The target was the Fic-like C-terminal domain-containing protein from Gammaproteobacteria (Fic stands for filamentation induced by cAMP), and the sequence used may represent one domain of it. The site lay along its N-terminal helix, the following loop and the next helix, with a few residues from further along the chain.

Target sequence: MLEMILRALEQSLTPQVGELLAALKGEMSREAIQSALQLQDRKSFRERYLQPALNAGWIEMTLPDKPNSRLQKYRLTAEGAVQRRQQ

Starting design, a 92-residue minibinder: SFNYFMKAGDELQEFYEYLIRDARKMSKEELLRVLRRTYRRVSKYLREFRREIRKHPEEVTRRVYFYFIWFVRSRRLLRRLIRILEEEIRAQ

Co-folded model of the target and the binder:
């Protein structure tokens, strides 16, 4: 059962997350990423794109101590760059 | 159109979310049956998806492509989980 949970976490590279990794250039605000993906629904973007990519460790906040900051941006981690290259 | 496959992918992703929550409550034999059924379903979708891509390669957008690779990876993952679970049951 534990292996099943760990396997499911590895499946966080959904089609949505794949698109996000491909669209991310340097450091981008949440709004810039959402705009680049042409997505209008803020909740859907957060739940299906942004949060899963963060949870998987493929992107990271530039200001981790201030998660709700208006200055917050996101960038690829080393792991995220590997995942994007393998797409 | 490719919308059929993208909808199927979204439904399967939602199913995986339920499975992650519920797998702890299943026997290994129940889980194996669920994984095998899902593997057959994903395999069928993947064959149909490949066929549709061959018919209309010019209609494969970037978004469609990401759904396609998700089906490929999903089938591979399910196969791997089935093998792990078969091994665990045999070791009992």
């Amino acid at each position: 059962m534990l292996e099943m949970i760990l396997r499911a976490l590895e499946q966080s590279l959904t089609p949505q997350v794949g698109e996000l990794l491909a669209a991310l250039k340097g450091e981008m605000s949440r709004e810039a990423i959402q705009s680049a993906l042409q997505l209008q629904d803020r909740k859907s973007f957060r739940e299906r794109y942004l949060q899963p990519a963060l949870n998987a460790g493929w992107i990271e906040m530039t200001l981790p101590d201030k998660p709700n900051s208006r200055l917050q941006k996101y960038r690829l981690t080393a792991e995220g760059a590997v995942q994007r290259r393998q797409q | 159109s490719f919308n059929y496959f993208m909808k199927a992918g979204d439904e399967l992703q939602e199913f995986y979310e339920y499975l992650i929550r519920d797998a702890r409550k299943m026997s290994k034999e129940e889980l194996l049956r669920v994984l095998r059924r899902t593997y057959r379903r994903v395999s069928k979708y993947l064959r149909e998806f490949r066929r549709e891509i061959r018919k209309h390669p010019e209609e494969v957008t970037r978004r469609v492509y990401f759904y396609f690779i998700w089906f490929v990876r999903s089938r591979r993952l399910l196969r791997r989980l089935i093998r792990i679970l078969e091994e665990e049951i045999r070791a009992q």

All structures and outcomes were computed, and nothing was measured in a laboratory. In the starting model, binder helix 3 placed F66, Y67 and W70 around target P15, while binder R63 paired with target E19. From binder helix 1, D10 hydrogen-bonded to target Q16 and Q13 rested against target T14. Every mutation was made in the binder, on the running best.

With Y to L at position 67, predicted affinity stayed about where it was. Leucine still lay against target P15, but the hydrogen bonds to target Q16 from both the tyrosine and binder D10 disappeared. Nonpolar contact apparently sufficed here. The starting design remained the running best.

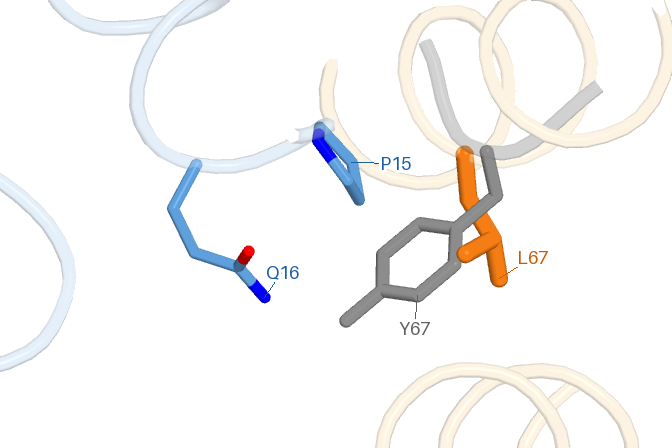
Y to L at position 67, with the old side chain gray, the new one orange and target P15 and Q16 blue. The close-ups each come from a single predicted structure, whose polar contacts are dashed; a bond that most other predictions lack is treated as absent in the text.

The predicted consequence of Y to E at position 18 was preserved binding. Neither residue at this helix 1 position made steady contact with the target, which probably explains why a charge could replace a ring. The mutation was not kept.

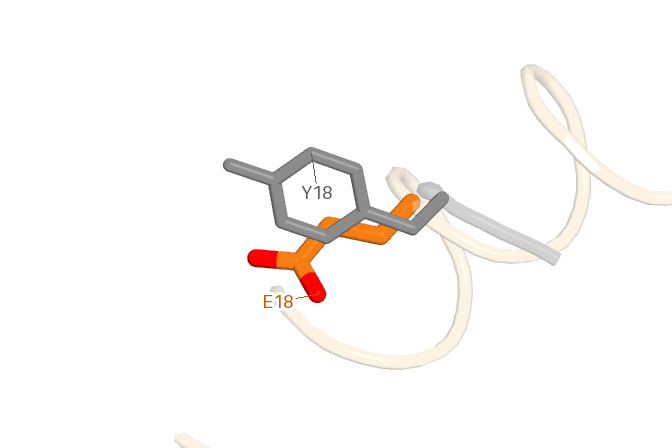
Y to E at position 18, with no target residue near enough to draw.

The variant with F to E at position 66 was predicted to be strongly affinity-lowering. The phenylalanine had spread across target P15, G18, E19, A22 and Q87, whereas the glutamate variant could not be placed reliably on the target. A carboxylate would plausibly cover this patch poorly and repel target E19. F66 was retained.

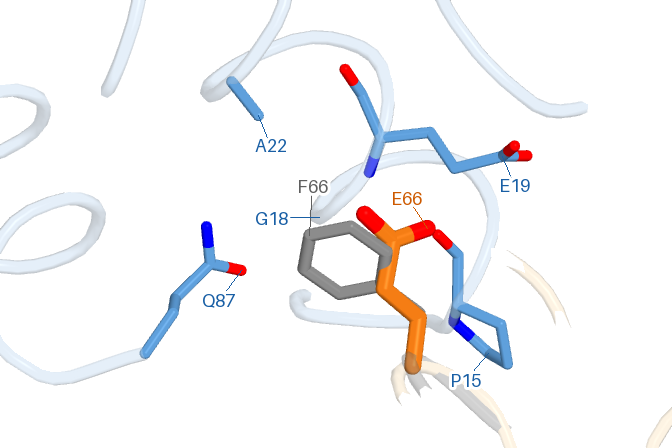
F to E at position 66, laid onto the earlier design's pose, with target P15, G18, E19, A22 and Q87.

Changing S to Q at position 74 yielded a much tighter predicted binder. Serine, on helix 3, had no steady partner, while glutamine formed a hydrogen bond to S12 in the target loop. The longer polar side chain presumably bridged a gap that serine could not. This variant became the running best.

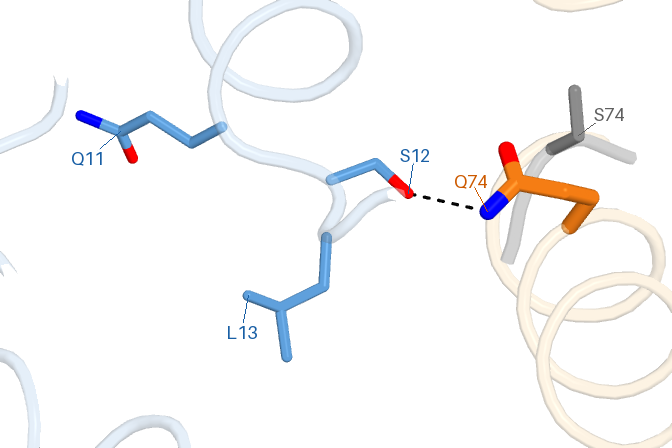
S to Q at position 74, with target Q11, S12 and L13.

With R to K at position 63, modelled affinity fell. In the running best, this helix 3 arginine lay against target E19, formed a salt bridge with it, and hydrogen-bonded to target Y49 and the backbone of target L37. Lysine only grazed E19, suggesting that a positive charge alone could not reproduce the contacts of the branched guanidinium group. Arginine stayed.

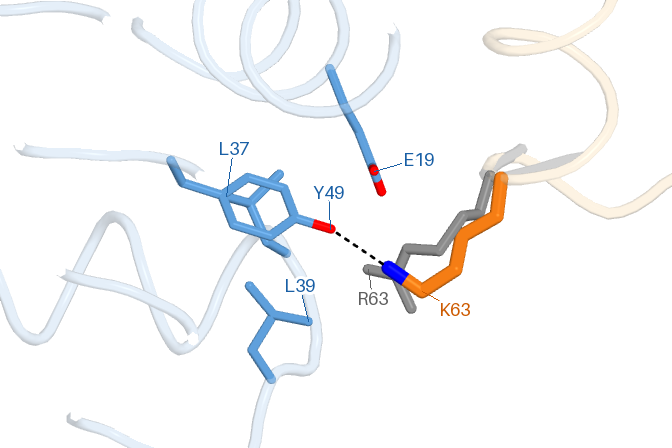
R to K at position 63, with target E19, L37, L39 and Y49.

The computed consequence of V in place of F at position 66 was greatly weakened binding. Valine still met target P15, G18 and E19 but no longer reached A22, and binder R63 lost its hydrogen bond to the target L37 backbone. Together with the glutamate result, this suggested a need for a side chain both large and nonpolar. The mutation was discarded.

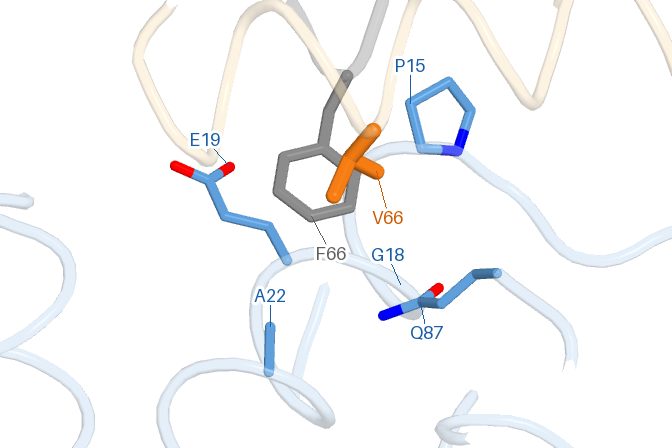
F to V at position 66, with target P15, G18, E19, A22 and Q87.

The variant with E to D at position 88 was predicted to be affinity-enhancing. Near the end of helix 3, both residues rested against target M1. The side chain became shorter while keeping its charge, but the contacts did not explain the gain. D88 joined Q74 in the running best.

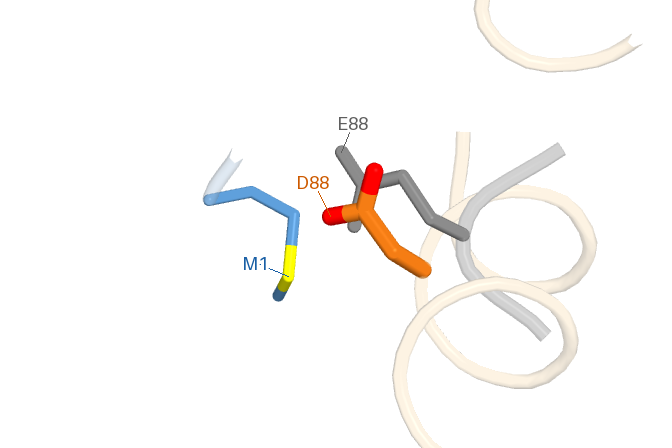
E to D at position 88, with target M1.

Changing L to V at position 85 yielded a binder predicted to match the running best. The smaller helix 3 residue still touched target I5. Elsewhere, binder L19 gained contact with target L9 and binder K28 with target M1, while binder A23 parted from target L6 and binder L77 and L81 from target A8. These shifts may have offset one another, and L85 was retained.

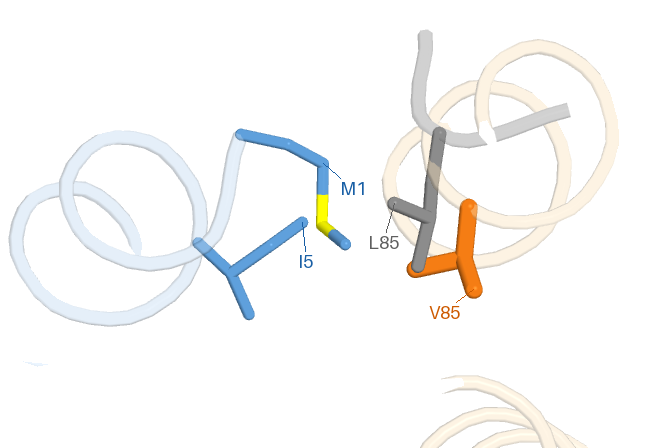
L to V at position 85, with target M1 and I5.

With Q to N at position 74, predicted affinity dropped. The hydrogen bond to target S12 vanished, and asparagine found no other steady partner. It carries the same amide on a chain shorter by one methylene, so, like serine, it probably lacked the reach. Glutamine was kept.

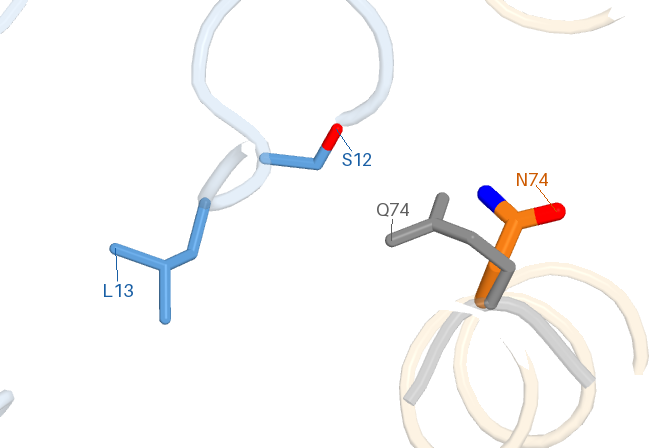
Q to N at position 74, with target S12 and L13.

The modelled consequence of F to Y at position 71 was essentially unchanged binding. Although on helix 3, neither ring engaged the target consistently, and the added hydroxyl gained no partner there. The running best stood.

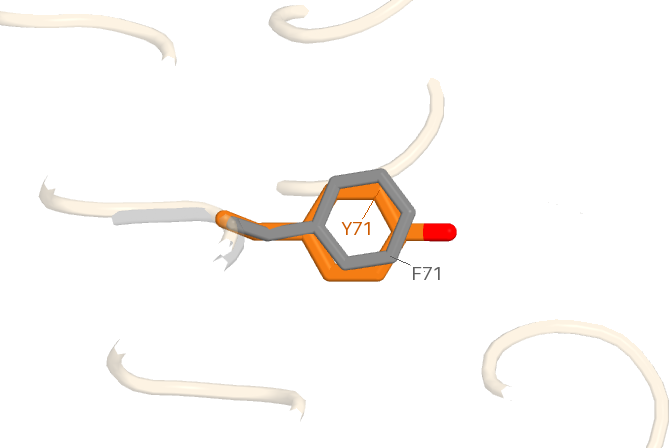
F to Y at position 71, with no target residue close enough to show.

The variant with I to V at position 84 was computed to be affinity-preserving. Isoleucine on helix 3 had touched target M1, and valine touched both M1 and M4. Either branched nonpolar residue seemed to suit these flexible methionines, and the mutation was not carried forward.

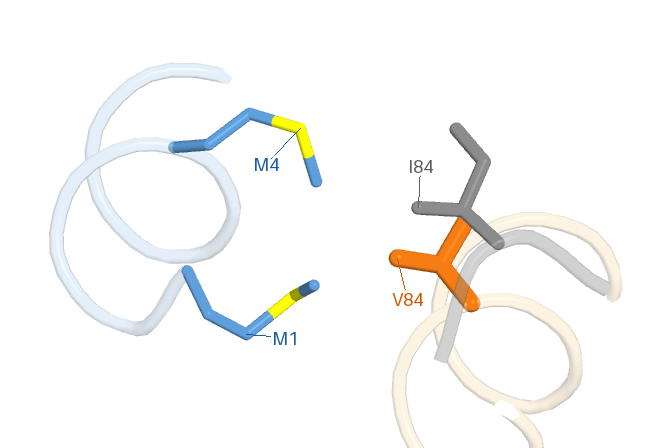
I to V at position 84, with target M1 and M4.

Changing Y to L at position 16 yielded a binder expected to be about as tight as the running best. The helix 1 tyrosine had leaned on target L9, which leucine only brushed, and binder L81 lost contact with target A8. These contacts appeared to contribute little. Y16 stayed in place.

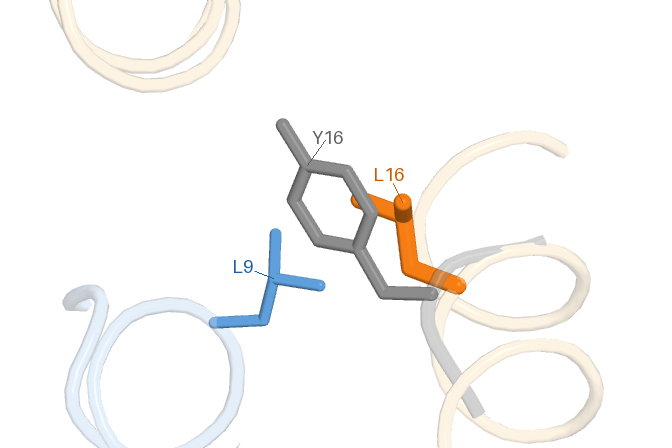
Y to L at position 16, with target L9.

With Q to L at position 74, computed affinity declined. Leucine could not form the hydrogen bond to target S12 and made no lasting target contact, while binder R24 came away from target L2. Read alongside serine and asparagine, this implied that the position needed polarity as well as length. Q74 was again retained.

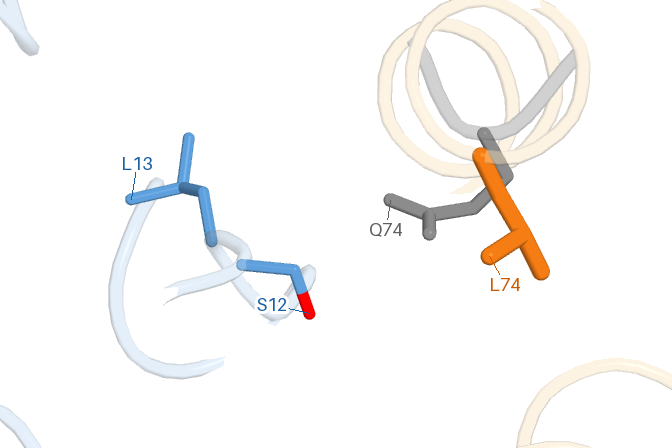
Q to L at position 74, with target S12 and L13.

The predicted consequence of Y to E at position 67 was much weaker binding. Glutamate stayed against target P15 but lacked the hydrogen bond to target Q16, and binder L81 lost contact with target A8. Leucine had given up the same bond without evident cost, albeit in an earlier design, so the likelier cause was a charge placed against the nonpolar proline ring. The mutation was dropped.

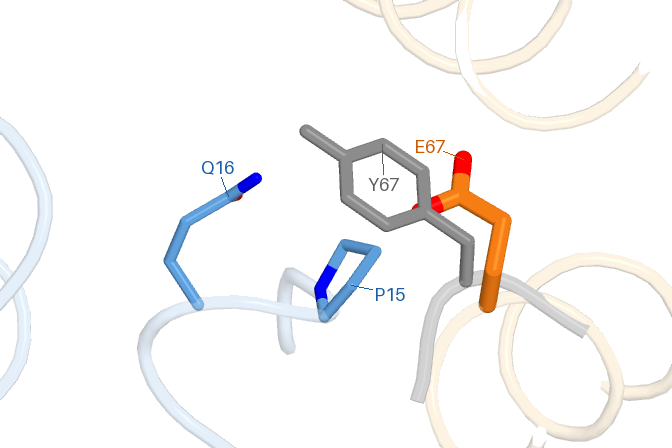
Y to E at position 67, with target P15 and Q16.

The variant with R to Q at position 63 was predicted to be affinity-preserving. Glutamine made only glancing contact with target E19, giving up the salt bridge and the hydrogen bond to the target L37 backbone. Those interactions therefore seemed dispensable in this design, and the contacts did not explain why lysine had fared worse in an earlier one. The running best kept R63.

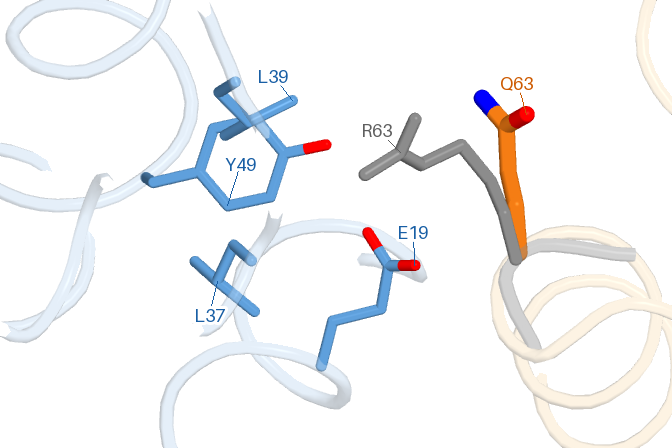
R to Q at position 63, with target E19, L37, L39 and Y49.

Changing D to N at position 88 yielded a tighter predicted binder. The neutral amide lay against target M1, as aspartate had. Elsewhere, binder Q74 gained a hydrogen bond to target Q11, binder L77 met the same residue and binder L19 met target L9, while binder A23 left target L6. Removing the charge may have let the helices settle more favorably, though the local contact revealed no cause. The mutation was kept.

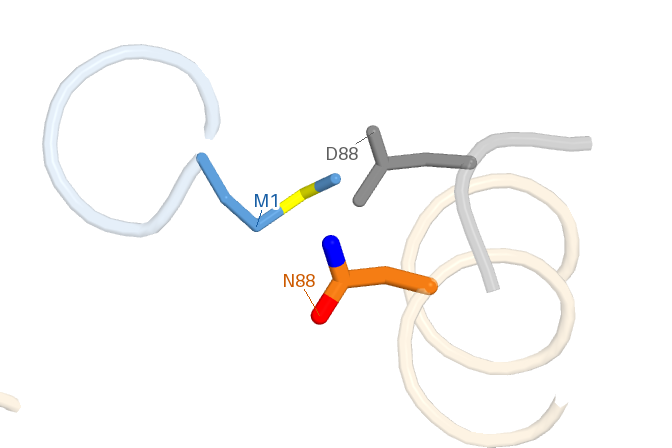
D to N at position 88, with target M1.

The best design overall carried S to Q at position 74 and E to N at position 88, the latter by way of aspartate. It had a confidently modelled interface and was predicted to bind far better than the starting design.

Final sequence: SFNYFMKAGDELQEFYEYLIRDARKMSKEELLRVLRRTYRRVSKYLREFRREIRKHPEEVTRRVYFYFIWFVRQRRLLRRLIRILEENIRAQ

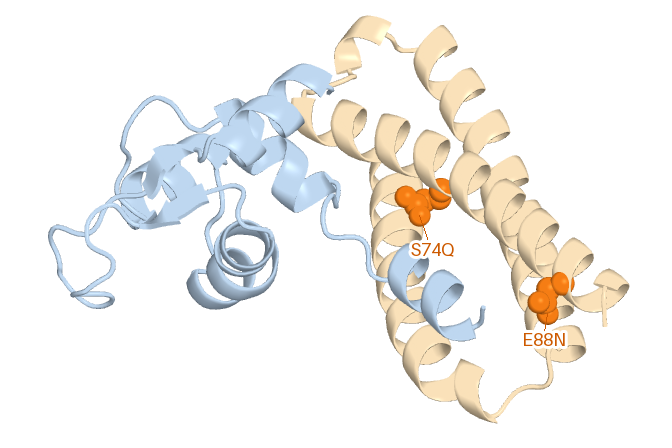
The final complex, with the target pale blue, the binder pale orange and the side chains that differ from the start as orange spheres.

For this target, the predictions favored nonpolar cover around target P15, with a large ring at binder position 66 and tyrosine or leucine at 67. Glutamate at either position, or valine at 66, was heavily penalized. At binder position 74 they favored glutamine, apparently long and polar enough to hydrogen-bond to the target loop at Q11 or S12, over shorter or nonpolar residues. At binder position 88, beside target M1, asparagine was preferred to aspartate, and aspartate to glutamate. Binder position 63, facing target E19, accepted arginine or glutamine, but lysine was disfavored.

The predictions tolerated smaller nonpolar residues at binder positions 16, 84 and 85, along the target's N-terminal stretch, as well as the mutations tried at the noncontacting positions 18 and 71. Other binder residues in the final interface, including D10, R24, W70 and L81, were never varied, so their preferences remained unknown. The features most clearly favored were the phenylalanine at 66, an uncharged side chain at 67, and the amides at 74 and 88.